Interviewer: The target is a putative conjugative transposon protein from the Terrabacteria group: MRRYLFDEHTIIANKTLAKEIGLNEALILQQINYWIEINKKTGKNFYEGRYWAYNSIRSWRENDFDYMSLDTVKRTFVKLEKQGYLISGNFNKDPRDKTKWYTIDEEKLFELYEKI

The starting nanobody is: QVQLQESGGGLVQPGGSLRLSCAASGLISSIVAMGWFRQAPGKEREFVAMILSRNGRTDYADSVKGRFTISRDNGKNTVYLQMDSLKPEDTAVYYCAAIINTGSIGGFVRLENSWGQGTQVTVSS

Predicted structure:
Amino acid sequence: MRRYLFDEHTIIANKTLAKEIGLNEALILQQINYWIEINKKTGKNFYEGRYWAYNSIRSWRENDFDYMSLDTVKRTFVKLEKQGYLISGNFNKDPRDKTKWYTIDEEKLFELYEKI
Amino acid sequence: QVQLQESGGGLVQPGGSLRLSCAASGLISSIVAMGWFRQAPGKEREFVAMILSRNGRTDYADSVKGRFTISRDNGKNTVYLQMDSLKPEDTAVYYCAAIINTGSIGGFVRLENSWGQGTQVTVSS
Repeated sequence: MRRYLFDEHTIIANKTLAKEIGLNEALILQQINYWIEINKKTGKNFYEGRYWAYNSIRSWRENDFDYMSLDTVKRTFVKLEKQGYLISGNFNKDPRDKTKWYTIDEEKLFELYEKI
Repeated sequence: QVQLQESGGGLVQPGGSLRLSCAASGLISSIVAMGWFRQAPGKEREFVAMILSRNGRTDYADSVKGRFTISRDNGKNTVYLQMDSLKPEDTAVYYCAAIINTGSIGGFVRLENSWGQGTQVTVSS
């Protein structure tokens, strides 16, 4: 079966954001925003006044970022956290489970857009 | 605009089953997910189940996991909620919902709910 360049699911990046914070960073942040906005509509994952997205790094890679290596996904999450665009938390029932929960610091992102 | 048409509600005994259906029409390409919410008398509307349009991933409220199953008709923009092992606590008006992409502002996706008219499900002896 023949496939053409646009026959499959395409990945769309915000060009302004990608220029400012990096392409992989923009893609990951956009996908987390997508899940956060869905959770806002369903009421799921609400803690400490915020809506969160929860997955292991492996699950993020397998389900959302299979076009990146596992190491690239891990490094990108760490970078976004260090830059302050992602906020991490732990709301796991088992205290031995160290899998991170993520949300977006929307104010920091708005401040970025104001200076551009 | 998205229009939602529900059917399948009714009266059933505890332990029984019902199947709800919801057909979507209009601006189908804007639908991100379809699902079901419910509202019991004197309570707020609560999430029950959803299915993503793109990849068919499902999610459920804890109170219905293992008893309810959401599914979709291939290519018809119709979703179903199979409700098994019904309890009196499941009595509510069930609303079909579509989560609609209304565009983006400042790099953030904007989503809104579109609602059906609701169908009554009553579980009683």

Designer: Every structure and outcome here comes from prediction, not measurement.

Interviewer: What do the binder mutations M34R and T102I do?

Designer: Predicted affinity is higher, and the pair becomes the incumbent, the design that later trials build on. Neither position, in CDR1 and CDR3 respectively, touches the target consistently before or after, so contacts don't explain the gain.

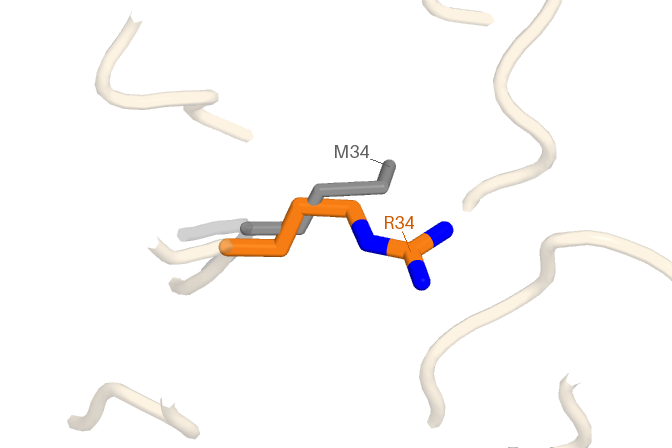
M34R has no target residue near enough to draw; close-ups show old side chains in gray, new ones in orange and target residues in blue. These views use one predicted model apiece and draw its polar contacts as dashes; only those that persist from model to model count as bonds in the text.

Interviewer: What about N113D, in CDR3?

Designer: The modelled interaction gets much weaker. Asn113 rests against target Lys41 and hydrogen-bonds to its backbone, while the mutant has no reliable placement. Aspartate lacks asparagine's side-chain donor, which may be why.

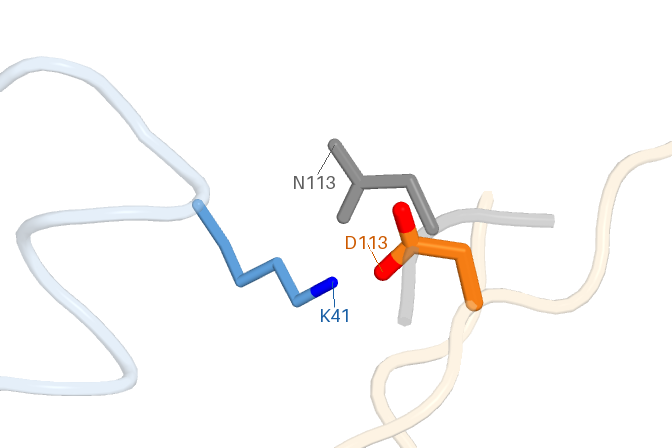
N113D is shown beside target Lys41.

Interviewer: And F108V with E112W, both in CDR3?

Designer: They are predicted to impair binding severely. Phe108 lies against target Asn33 and Leu109, and Glu112 grazes target Lys41. The variant cannot be positioned with confidence, and either mutation could be responsible.

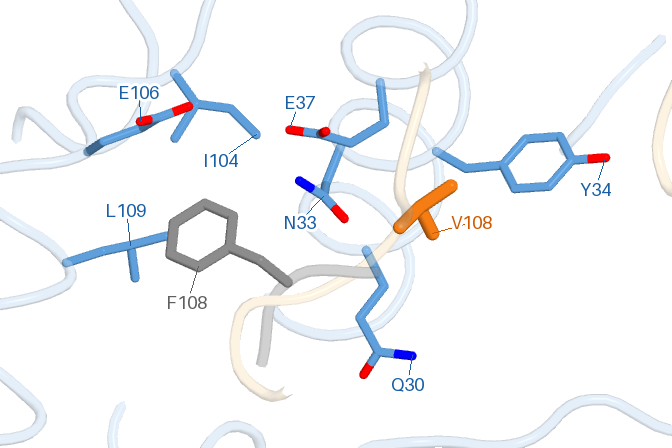
F108V is overlaid on the earlier pose, near target Asn33 and Leu109.

Interviewer: How does F108I fare alone?

Designer: Predicted affinity is lower. The side chain trades target Asn33 and Leu109 for Glu37, Glu106 and Phe110. Isoleucine is hydrophobic too, but its branched shape apparently cannot stand in for the flat ring.

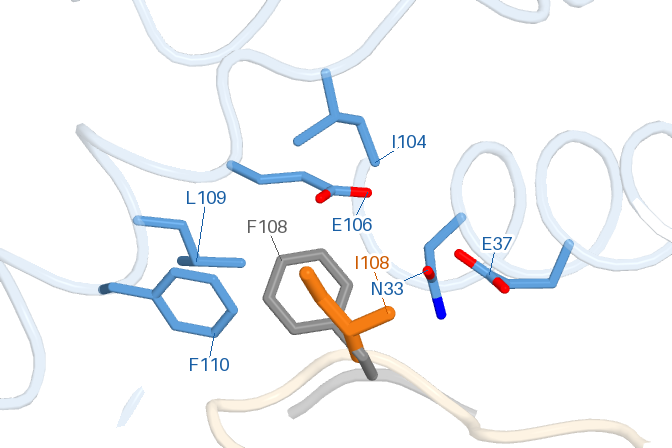
F108I appears among target Asn33, Glu37, Glu106, Leu109 and Phe110.

Interviewer: What happens with V32I, in CDR1?

Designer: Predicted affinity is essentially unchanged, so Val32 stays. Both side chains meet target Tyr34 and Ile38, suggesting the extra carbon fits but adds little.

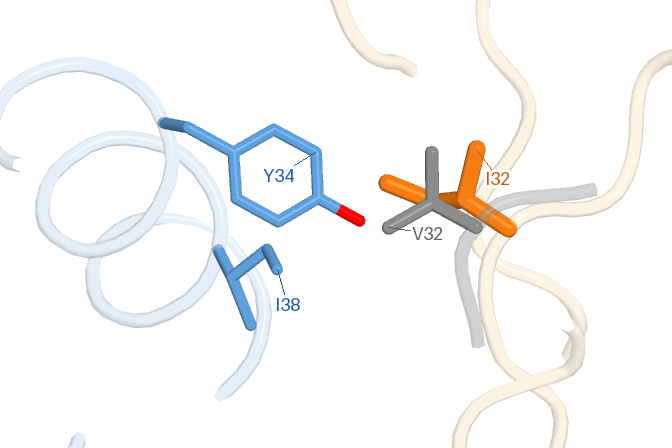
V32I is shown with target Tyr34 and Ile38.

Interviewer: And I99W, in CDR3?

Designer: It is predicted to destabilize the complex greatly. Ile99 touches target Lys41, and tryptophan also reaches Ile38 and Thr42. However, binder Leu111 loses its packing against that lysine, and binder Asn113 its hydrogen bond. The bulky ring seems to dislodge its neighbours.

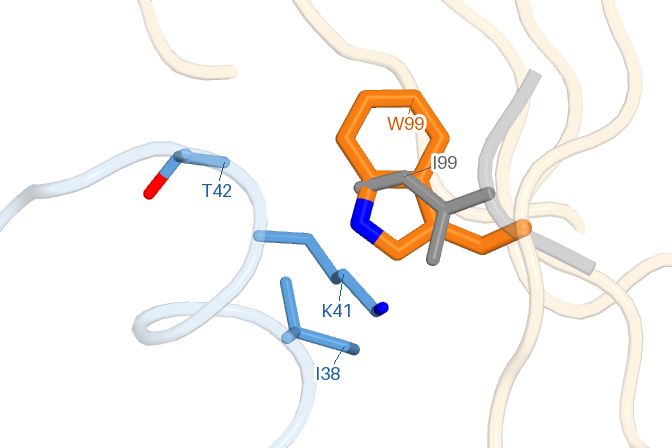
I99W appears with target Ile38, Lys41 and Thr42.

Interviewer: What does the trial of G106L with V109P show?

Designer: The modelled interaction gets weaker. In CDR3, Leu106 settles against target Tyr113, which glycine only brushes. Val109 contacts target Tyr34 and Glu37 and makes a backbone hydrogen bond to Asn33, whereas proline merely skims Asn33 and Glu37. Proline's missing backbone NH could explain this, though the trial doesn't separate the mutations.

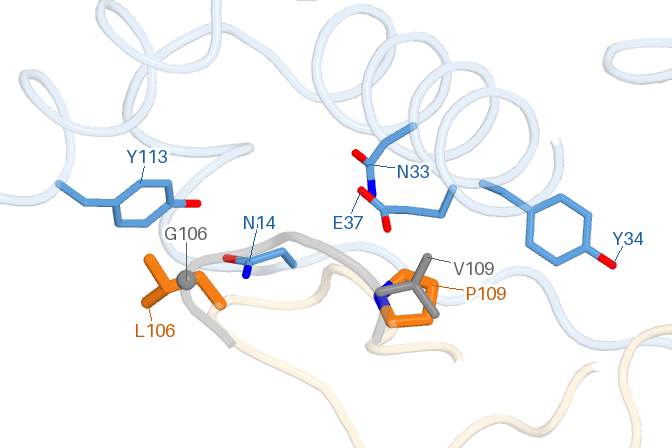
V109P and G106L are shown with target Asn33, Tyr34, Glu37 and Tyr113.

Interviewer: How about M50F, in CDR2, with F108T?

Designer: Predicted affinity is far lower, and no dependable pose emerges. In the incumbent, flexible Met50 meets target Ile38, and Phe108 meets target Asn33 and Leu109. A rigid ring might crowd the first site, or small, polar threonine might underfill the second.

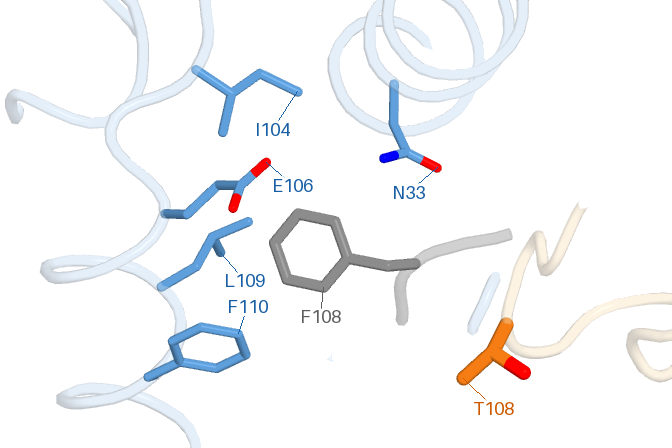
F108T is overlaid on the earlier pose, near target Asn33, Leu109 and Phe110.

Interviewer: And D59Y, in CDR2, with V109T?

Designer: Together they are predicted to impair binding sharply, leaving the pose uncertain. Tyrosine cannot keep Asp59's salt bridge to target Lys44, and threonine puts a hydroxyl where Val109 meets target Tyr34 and Glu37. Either could be costly.

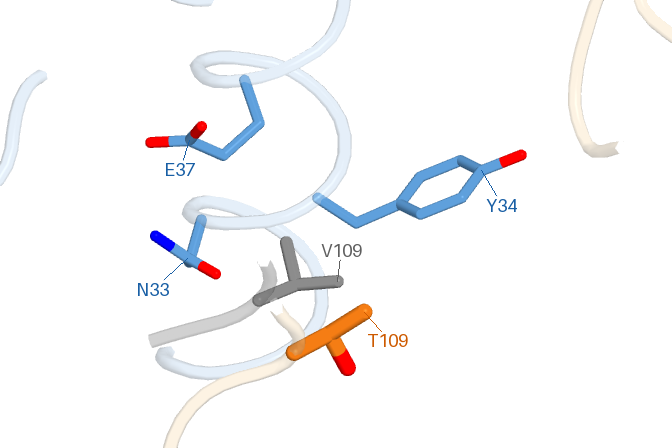
V109T appears with target Asn33, Tyr34 and Glu37.

Interviewer: What comes of I99V with F108D?

Designer: The modelled interaction gets far weaker, with no trustworthy placement. Valine shortens the side chain lying against target Lys41, and aspartate brings charge toward the target's hydrophobic Leu109. Their separate effects are unknown.

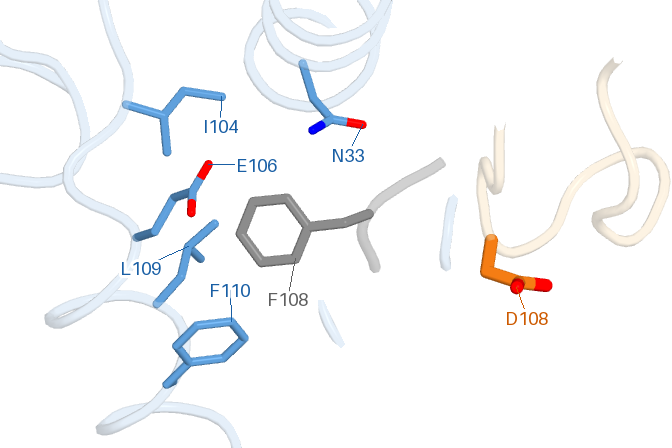
F108D is overlaid on the earlier pose, near target Asn33, Glu106 and Leu109.

Interviewer: What does G106L do by itself?

Designer: Predicted affinity is much higher, and it joins M34R and T102I in the incumbent. Where glycine hardly reaches target Tyr113, leucine nestles against Thr16, Tyr113 and Ile116, probably burying nonpolar surface. Binder Ile105 now meets that tyrosine too. This points to V109P as the problem in the earlier pairing.

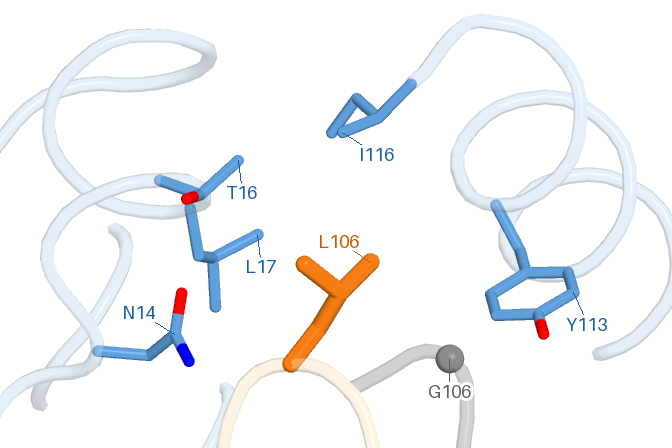
G106L is shown near target Thr16, Tyr113 and Ile116, with the old binder overlaid on the new pose.

Interviewer: And L111W, in CDR3?

Designer: It is predicted to destabilize the complex markedly. Leu111 lies along target Glu37, Ile38 and Lys41, with a backbone hydrogen bond to the lysine. Tryptophan gains target Tyr34 but loses Lys41. Although binder Met50 picks up target Thr42, binder Val32, Phe108 and Val109 lose target Ile38, Gln30 and Tyr34, respectively. The ring seems too large.

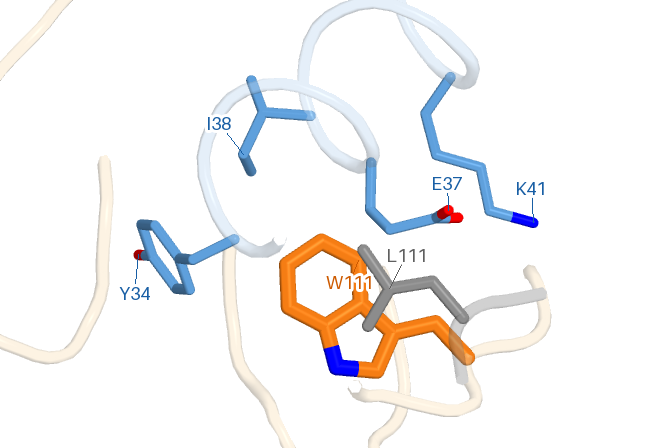
L111W appears with target Tyr34, Glu37, Ile38 and Lys41.

Interviewer: What about R54S, in CDR2, with N101P, in CDR3?

Designer: The modelled interaction gets stronger, and both enter the incumbent. Serine gives up Arg54's contact with target His9, while position 101 has no lasting contact either way. Binder Glu112 gains a salt bridge to target Lys41, and binder Leu111 a backbone hydrogen bond to target Glu37. Meanwhile, binder Asp59, Val109 and Leu111 lose packing against target Lys44, Glu37 and Lys41, respectively. Proline may favorably stiffen the loop, but neither mutation can be credited alone.

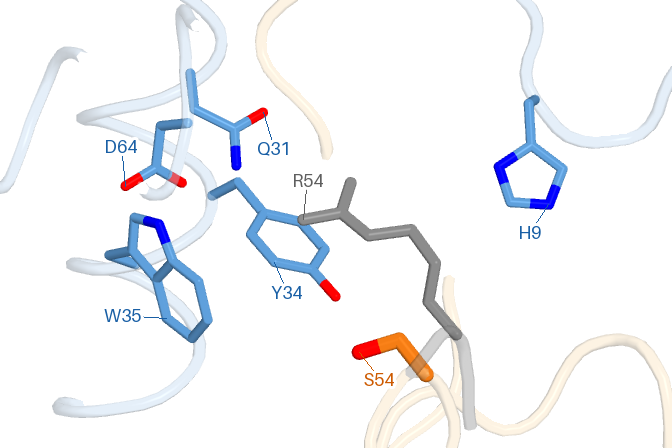
R54S is shown with target His9, Gln31 and Trp35.

Interviewer: How does L111D fare?

Designer: Predicted affinity is much lower, without a convincing pose. Leu111 sits against target Glu37 and Ile38, so aspartate probably sacrifices hydrophobic contact while repelling the glutamate.

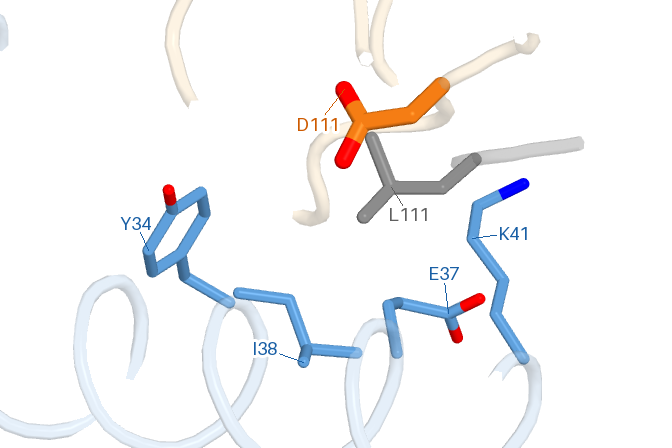
L111D appears with target Glu37, Ile38 and Lys41.

Interviewer: And M50L with L111Y?

Designer: They are predicted to impair binding greatly. Met50's packing against target Ile38 dwindles to glancing contact with Ile38 and Thr42. Tyr111 gains target Tyr34 but loses Ile38 and the hydrogen bond to Glu37. Binder Phe37 reaches target Lys41, and binder Arg110 forms a salt bridge with target Glu106, yet binder Val32, Ile105 and Leu106 lose target Ile38, Tyr113 and Thr16, respectively. As with tryptophan, crowding is plausible, though M50L may contribute.

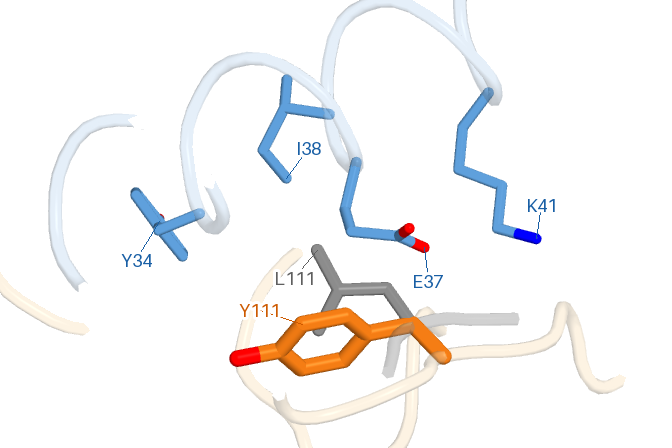
L111Y is shown with target Tyr34, Glu37, Ile38 and Lys41.

Interviewer: What happens with I99E and F108L?

Designer: The modelled interaction gets much weaker, and the binder's placement is unresolved. The incumbent's Phe108 now nestles among target Leu17, Leu29, Gln30, Asn33 and Leu109, a pocket leucine may underfill. Glutamate might pair with target Lys41, which Ile99 touches, but any such attraction fails to rescue the pair.

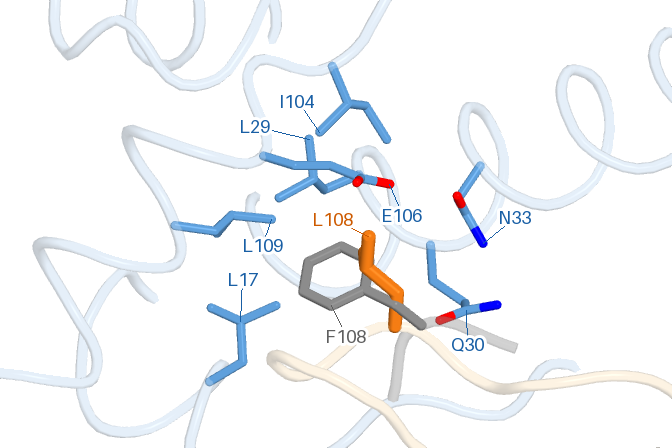
F108L appears among target Leu17, Leu29, Gln30, Asn33 and Leu109.

Interviewer: Which design is best overall?

Designer: The one carrying M34R, R54S, N101P, T102I and G106L, with a confidently modelled interface and far higher predicted affinity than the start: QVQLQESGGGLVQPGGSLRLSCAASGLISSIVARGWFRQAPGKEREFVAMILSSNGRTDYADSVKGRFTISRDNGKNTVYLQMDSLKPEDTAVYYCAAIIPIGSILGFVRLENSWGQGTQVTVSS

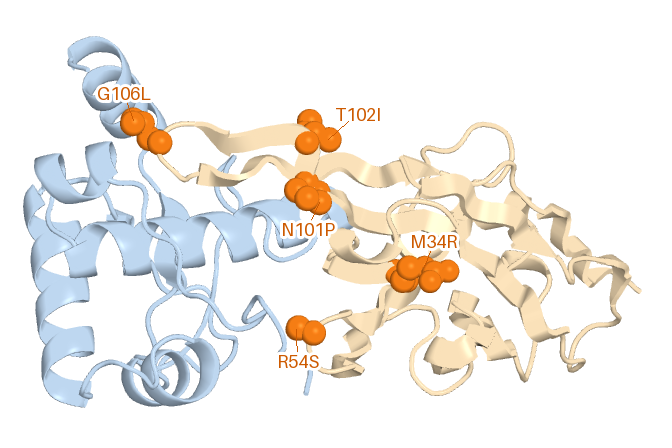
The final complex shows the target in pale blue and the binder in pale orange, with mutated side chains as orange spheres.

Interviewer: What does this target want from a binder?

Designer: The predictions favor closely fitted hydrophobic side chains in CDR3: Leu106 against target Thr16, Tyr113 and Ile116, aromatic Phe108 in its leucine-lined pocket, and Leu111 against target Glu37 and Ile38. Binder position 32 accepts valine or isoleucine.

They also favor keeping the polar links, from binder Val109's backbone to target Asn33, binder Glu112 and Asn113 to target Lys41, and binder Asp59 to target Lys44, although of these residues only Asn113 is tested alone. In the binder, they disfavor tryptophan at 99, smaller replacements at 108, large rings or negative charge at 111, aspartate at 113 and, probably, proline at 109.